The target is Csm2 from Eubacteriales, a small subunit of the type III-A CRISPR interference complex. Its site is a largely helical surface, approached here by a nanobody. Every structure and binding outcome below comes from prediction, and none has been measured.

Target sequence: MILTNENYLKEAEKVIDNLCKDKRTGKQLYAPKITTTKLRKILSMVSEIYSDASRLREEKLDTEMKSRLQYLKLHIIYEEGREAVVKEFVEESKLTAALDEVKDSKSQLINFCHYVEALVAYRKFKGNDK

Starting nanobody: QVQLVESGGGLVRTGGSLRLSCAASGSGFGLVLTKWYRQAPGLQREWIATILTGGAIKYASSVEGRFTGSRENEETVYLYLNNLEPEDTAVYYCEVEILLLQQDYWGQGTQVTVSS

Folding the sequences together gives this model.
Amino acid sequence: MILTNENYLKEAEKVIDNLCKDKRTGKQLYAPKITTTKLRKILSMVSEIYSDASRLREEKLDTEMKSRLQYLKLHIIYEEGREAVVKEFVEESKLTAALDEVKDSKSQLINFCHYVEALVAYRKFKGNDK
Amino acid sequence: QVQLVESGGGLVRTGGSLRLSCAASGSGFGLVLTKWYRQAPGLQREWIATILTGGAIKYASSVEGRFTGSRENEETVYLYLNNLEPEDTAVYYCEVEILLLQQDYWGQGTQVTVSS
């Protein structure tokens, strides 16, 4: 498992720290190239999913929620193809792989949403998030 | 539902020290990004520190070098106030933001009073 309820914070910190490095030279960047503006639609979709998932009673996700996760994955793949900085972020965070590991588990979906929240928080903490 | 309780305030003399704590109940999610503010009577609320769960901390220039943040666990953060001066007298607040949901949670505050 890429994410657990115990590791998502450490994984997010590692991802954002790695995005602050120039892979070619190893030089420290002041901030990641990716911004929350570039991720706006993805973050909006995750926000809606998280809000609804936190109100679910059943551990097993229903067909509607699983459909929404597949649509989210499709959109992430689309944005990867359009924006090089989004591609770098998705690859470093393993976002689509982490999403695939949700399958039909509500608890794993919550872990995924917490991971995204942590990524956003750490990104904003670095500053220059335009 | 995240509930925040600040504690550790009190009366100290100039040069004294205090340890403030911010304890959260609810999901550990609420302590990913925790901020400290203070508000003196008649003034606007002033940001003083931001603490990430991973341990990274930023300080306002007015308190850097004197105040130190730390994290006890996913539910509790501390702010150590050292070399206190009368102008540090204020109500100190912690704030937690859930960014994906655009929700802010605030504690009720803890009073710090620094006498001459």

Residues are numbered sequentially along each chain, not by an antibody scheme. At the start, the nanobody's CDR1 loop lies against target residues including Leu9, His114 and Ala121. CDR2 gathers around target Phe125, and CDR3 reaches target Ser47, Glu117 and Lys124. Each trial makes replacements in the working design, the best nanobody so far, and is compared with it.

## Trial 1: Gly28Ile and Lys58Tyr

What do Gly28Ile and Lys58Tyr do together? They lower predicted affinity. Binder Lys58 rests against target Phe125 and hydrogen-bonds to its backbone, whereas tyrosine meets target Leu9, Glu13, Ala121 and Tyr122 in a different pose. Position 28 has no lasting contact either way. Losing the lysine's hold may let the nanobody move, but neither replacement is tested alone. Both are dropped.

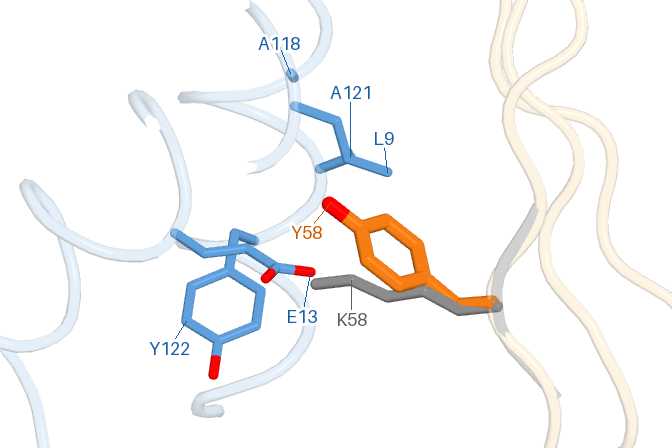
Lys58Tyr is shown with the old binder laid onto the new pose, the old side chain gray, the new orange, and target Leu9, Glu13, Ala121 and Tyr122 blue. Each close-up shows one of several predicted models, with close polar atoms joined by dashes; the text follows the consensus of the predictions, so the two can differ.

## Trial 2: Leu100Pro

How does Leu100Pro fare? By the model, the nanobody is far less likely to bind. Binder Leu100 nestles against target Val46, Ser47, Val116 and Glu117, and its backbone hydrogen-bonds to Ser47 and Glu117. With proline, no reliable pose emerges. Proline lacks an amide hydrogen and restricts the backbone, which probably disrupts this arrangement. Leucine stays.

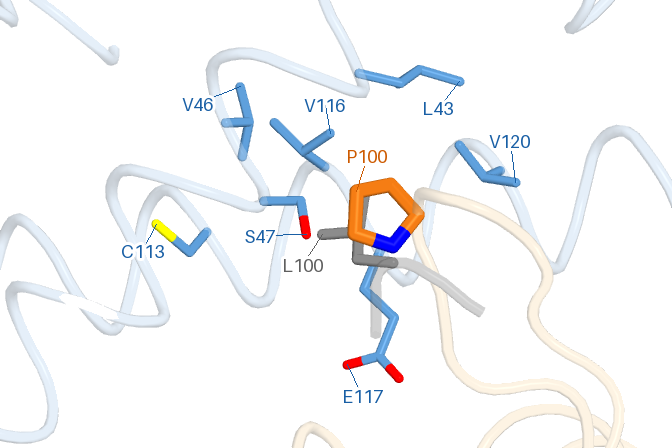
Leu100Pro is shown with target Val46, Ser47, Val116 and Glu117.

## Trial 3: Ala56Ser and Ile98Thr

What follows from Ala56Ser with Ile98Thr? Predicted affinity is lower, so neither is kept. Serine touches target Phe125 as alanine does, while threonine loses a faint contact with target Glu117. The pose shifts: binder Leu31 takes over from Val32 and Thr53 at target Leu9, and from binder Leu99 in hydrogen-bonding to Glu117. Either replacement could drive this rearrangement.

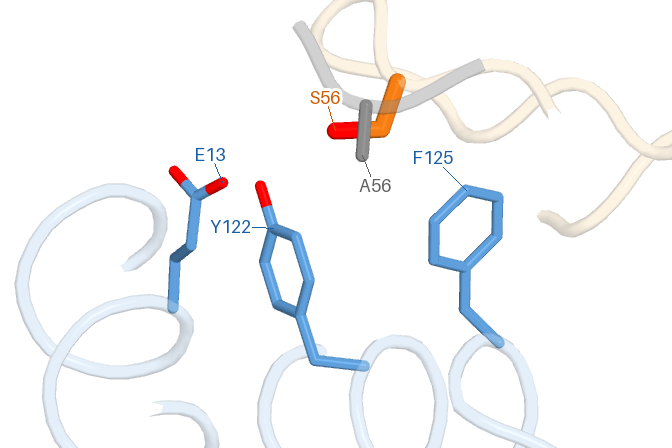
Ala56Ser appears beside target Glu13, Tyr122 and Phe125.

## Trial 4: Gln103Arg

Does Gln103Arg change the prediction? Modelled affinity stays about the same. Neither side chain at this CDR3 position holds a contact with the target, so the added charge presumably finds no partner. The working design keeps glutamine.

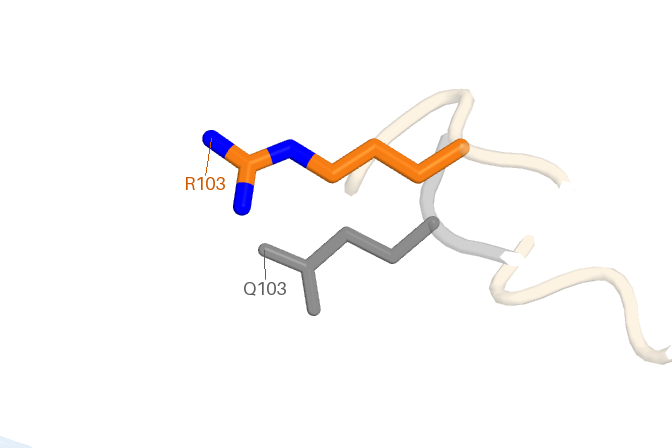
Gln103Arg is shown with no target residue near enough to draw.

## Trial 5: Leu52Glu and Gly54Thr

What happens with Leu52Glu and Gly54Thr in CDR2? Predicted affinity falls steeply, and both are discarded. Binder Leu52 lies against target Ala121, Tyr122 and Phe125, while Gly54 grazes target Glu13. The variant cannot be placed with confidence. A negative charge may be costly on this largely nonpolar patch, though replacing a flexible glycine could also strain the loop.

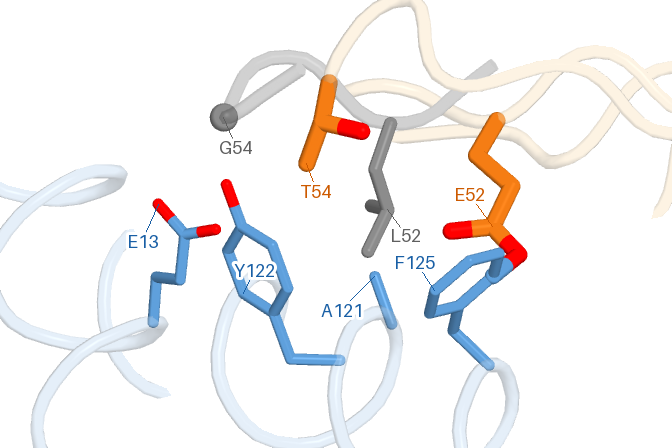
Leu52Glu and Gly54Thr are shown with target Glu13, Ala121, Tyr122 and Phe125.

## Trial 6: Val32Thr

What is the effect of Val32Thr in CDR1? The model finds binding less likely, and valine is retained. Valine touches target Leu9, Ala118 and Ala121, but threonine makes no persistent contact. Binder Leu31 gains a backbone hydrogen bond to target Glu117 as binder Leu100 loses its own. Threonine resembles valine in shape, so its hydroxyl may be what suits these nonpolar neighbours poorly.

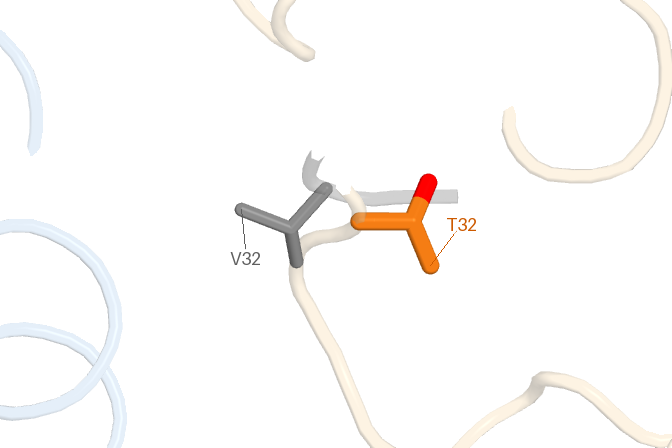
Val32Thr is shown with the old binder laid onto the new pose and no target residue close enough to draw.

## Trial 7: Leu100Ile

Where does Leu100Ile leave the design? It is about as likely to bind, by the model. Isoleucine keeps leucine's neighbours and its backbone hydrogen bonds to target Ser47 and Glu117, suggesting that either branching pattern fits. Elsewhere, binder Glu97 gains a salt bridge to target Lys124, and binder Leu101 leaves target Tyr50. The replacement is not adopted.

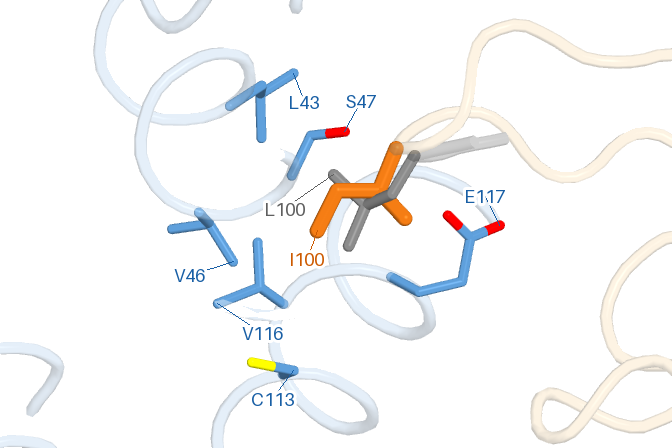
Leu100Ile appears among target Val46, Ser47, Val116 and Glu117.

## Trial 8: Ile98Asp and Leu99Arg

How do Ile98Asp and Leu99Arg affect binding? Predicted affinity is much lower, and the pair is rejected. Binder Ile98 only brushes target Glu117, but Leu99 hydrogen-bonds to it through the backbone and also lies against target Val120, Ala121 and Lys124. The variant has no dependable pose. Arginine plausibly fits badly between nonpolar residues and a lysine, although the aspartate may contribute.

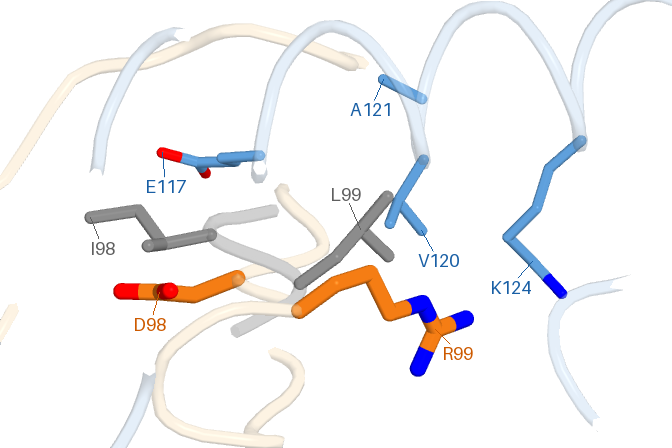
Ile98Asp and Leu99Arg are shown with target Glu117, Val120, Ala121 and Lys124.

## Trial 9: Ala56Trp

What does Ala56Trp do in CDR2? It makes binding less likely in the model, so alanine stays. Tryptophan still touches target Phe125, but binder Thr50 loses its contact with that residue and binder Lys58 its hydrogen bond. Binder Leu99 also parts from target Lys124. The bulky ring seems to displace its neighbours, at a cost that new contacts elsewhere do not repay.

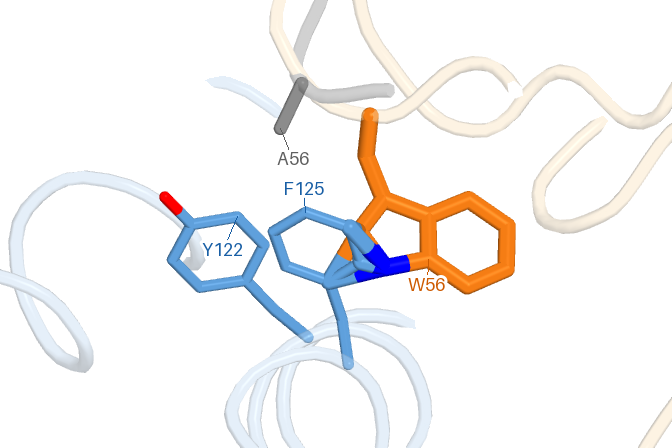
Ala56Trp is drawn beside target Tyr122 and Phe125.

## Trial 10: Leu101Gln

What comes of Leu101Gln in CDR3? Predicted affinity is higher, and glutamine enters the working design. Leucine rests on target Tyr50 and Ser51, whereas glutamine merely grazes target Ser47, so local contacts do not explain the gain.

The benefit may arise elsewhere. Binder Glu97 forms a salt bridge with target Lys124, binder Leu33 meets the same lysine, and binder Lys58 hydrogen-bonds to the backbone of target Lys126. In exchange, binder Val32 and Thr53 leave target Leu9, and binder Leu99 loses its hydrogen bond.

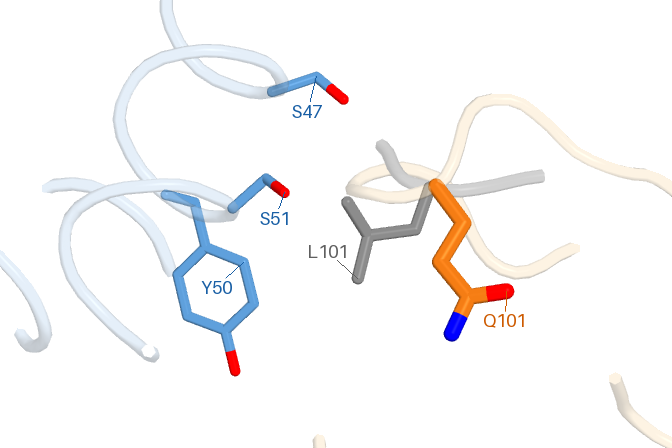
Leu101Gln is shown with target Ser47, Tyr50 and Ser51.

## Trial 11: Leu52Asn and Glu97Asp

How does the working design respond to Leu52Asn with Glu97Asp? Its predicted affinity drops, and neither is carried forward. Asparagine keeps leucine's contacts with target Tyr122 and Phe125 but loses Ala121. Aspartate preserves the salt bridge to target Lys124 without lying against it as the longer glutamate does. Either loss could matter, despite added contacts from binder Leu33 and Leu100.

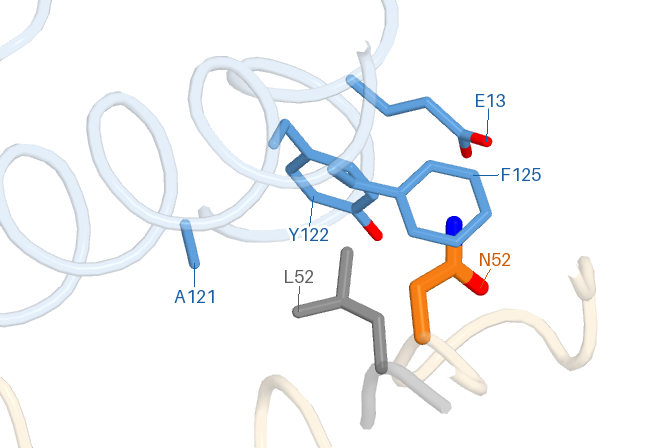
Leu52Asn appears with target Glu13, Ala121, Tyr122 and Phe125.

## Trial 12: Gly54Glu and Ile57Leu

Do Gly54Glu and Ile57Leu shift the balance? Predicted affinity is essentially unchanged, and the working design stays as it is. Glutamate loses glycine's marginal contact with target Tyr122, and leucine skims target Phe125 just as isoleucine does. Both positions appear peripheral to the interface.

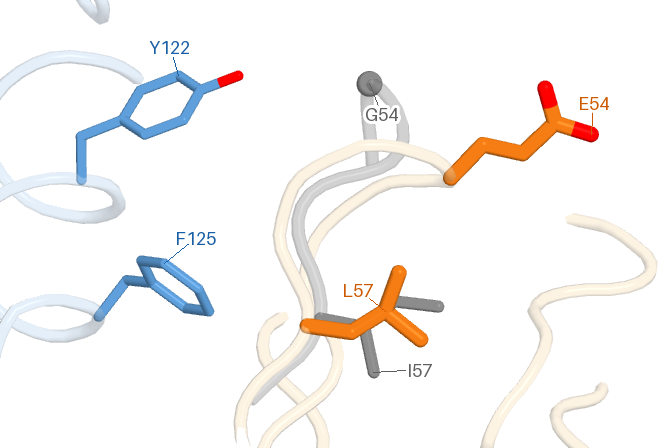
Gly54Glu and Ile57Leu are drawn with target Tyr122 and Phe125.

## Trial 13: Leu31Arg and Leu52Asn

What if Leu31Arg accompanies Leu52Asn? The nanobody is more likely to bind, by the model, and both are kept. Binder Leu31 has no stable contact, whereas arginine reaches target Tyr8, hydrogen-bonds to target His114 and forms a salt bridge with target Glu117. Binder Asn52 again gives up target Ala121, while neighbouring Thr53 gains a hydrogen bond to target Tyr122. A long, positive side chain reaching an acidic partner is the likeliest explanation, though arginine is not tested alone.

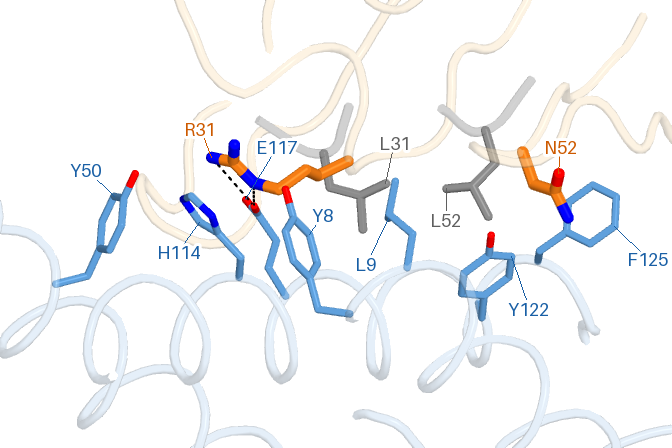
Leu31Arg and Leu52Asn are shown with target Tyr8, His114, Glu117, Tyr122 and Phe125.

## Trial 14: Val32Gly and Ile57Val

What results from Val32Gly with Ile57Val? Predicted affinity rises, and both join the working design. Binder Val32 by now touches only target Glu117, and glycine has no steady partner. Position 57 still skims target Phe125. Binder Arg31 settles against Glu117, giving up Tyr8 and its hydrogen bond to His114 on the target, and binder Leu33 gains target Ala121.

Unlike the earlier threonine, glycine removes bulk and frees the backbone, which may help its neighbours settle. Its effect cannot be separated from that of Ile57Val.

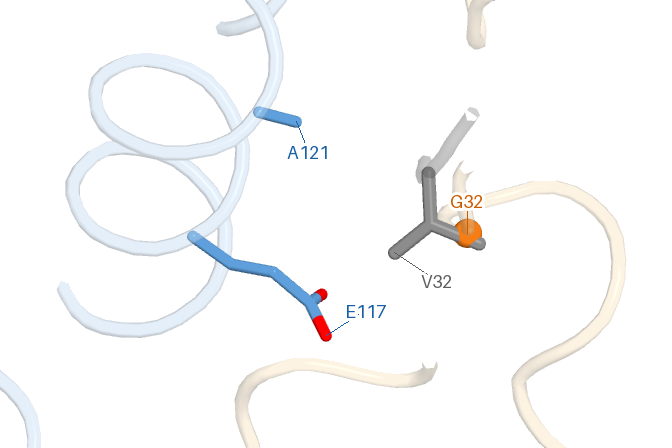
Val32Gly appears beside target Glu117 and Ala121.

## Trial 15: Asn52Leu and Gln102Gly

How do Asn52Leu and Gln102Gly fare together? Binding becomes less likely, by the model, and both are dropped. Asparagine now touches only target Phe125, and leucine adds Ala121 and Tyr122. Glycine, however, removes binder Gln102's hydrogen bond and packing with target Ser47, and binder Leu33 loses Phe125. These losses may outweigh what leucine recovers.

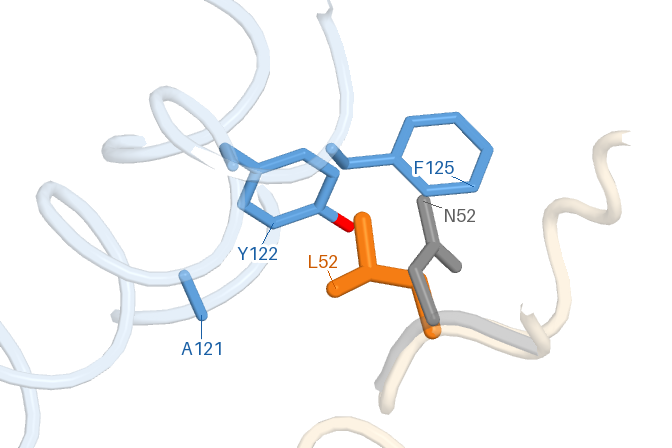
Asn52Leu is shown with target Ala121, Tyr122 and Phe125.

## Trial 16: Arg31Phe and Lys58Gln

What do Arg31Phe and Lys58Gln bring? Predicted affinity is far lower, so neither is kept. Binder Arg31 hydrogen-bonds to target Tyr50 and pairs with target Glu117, while binder Lys58 hydrogen-bonds to the backbone of target Phe125 and Lys126. The variant yields no trustworthy pose. Phenylalanine cannot form the salt bridge, and glutamine is shorter than lysine and uncharged, so two anchors may fail at once.

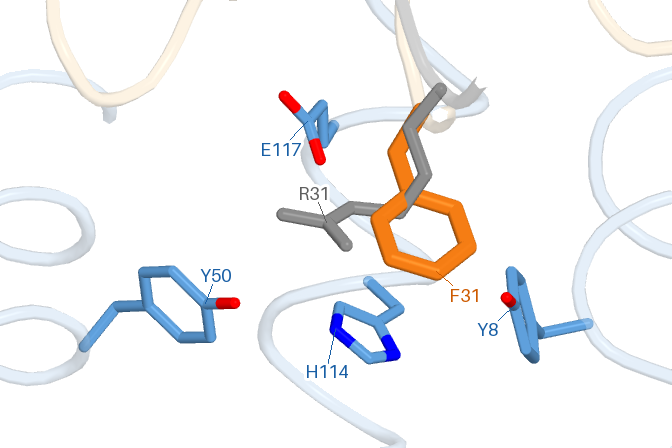
Arg31Phe is drawn with target Tyr8, Tyr50, His114 and Glu117.

## Trial 17: Arg31Leu and Val57Thr

Where do Arg31Leu and Val57Thr lead? The model makes binding far less likely, and both are rejected. No reliable pose remains to inspect. Binder Val57 has only a glancing contact with target Phe125, so losing arginine's bonds to target Tyr50 and Glu117 is the more plausible cause. Earlier designs tolerate Leu31, so either the intervening replacements increase reliance on arginine or threonine adds a cost of its own.

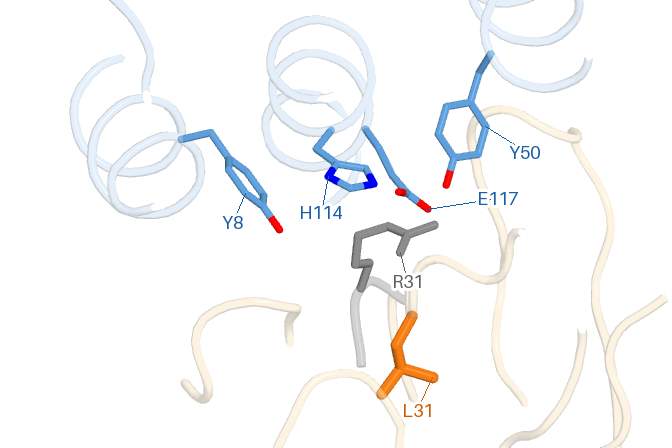
Arg31Leu is shown with target Tyr8, Tyr50, His114 and Glu117.

## What the target wants

The best design overall comes from trial 14 and carries Leu31Arg, Val32Gly, Leu52Asn, Ile57Val and Leu101Gln. Its predicted affinity is far higher than the starting nanobody's, and its interface is modelled with confidence.

Final nanobody: QVQLVESGGGLVRTGGSLRLSCAASGSGFGRGLTKWYRQAPGLQREWIATINTGGAVKYASSVEGRFTGSRENEETVYLYLNNLEPEDTAVYYCEVEILLQQQDYWGQGTQVTVSS

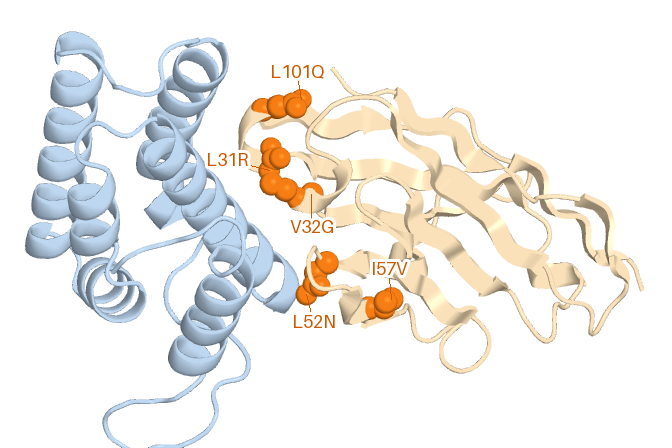
The final complex shows the target in pale blue and the binder in pale orange, with side chains that differ from the start as orange spheres.

The predictions favor nonpolar packing flanked by matched charges. Binder Leu33 and Leu99 cover the area around target Ala121. Leucine at binder position 100, or isoleucine in the starting design, lies by target Val46 while its backbone bonds to target Ser47 and Glu117. Binder Arg31 pairs with target Glu117, and binder Glu97 with target Lys124. Binder Thr50, Asn52 and a small Ala56 surround target Phe125, whose backbone is held by binder Lys58, and binder Gln102 hydrogen-bonds to target Ser47. Glutamine is favored over leucine at binder position 101, and glycine suits position 32 in the final setting.

In the binder, the predictions disfavor proline at 100, tryptophan at 56 and threonine at 32. With less certainty, because the replacements come in pairs, they also argue against glutamate at 52, arginine at 99, and giving up Arg31, Lys58 or Gln102.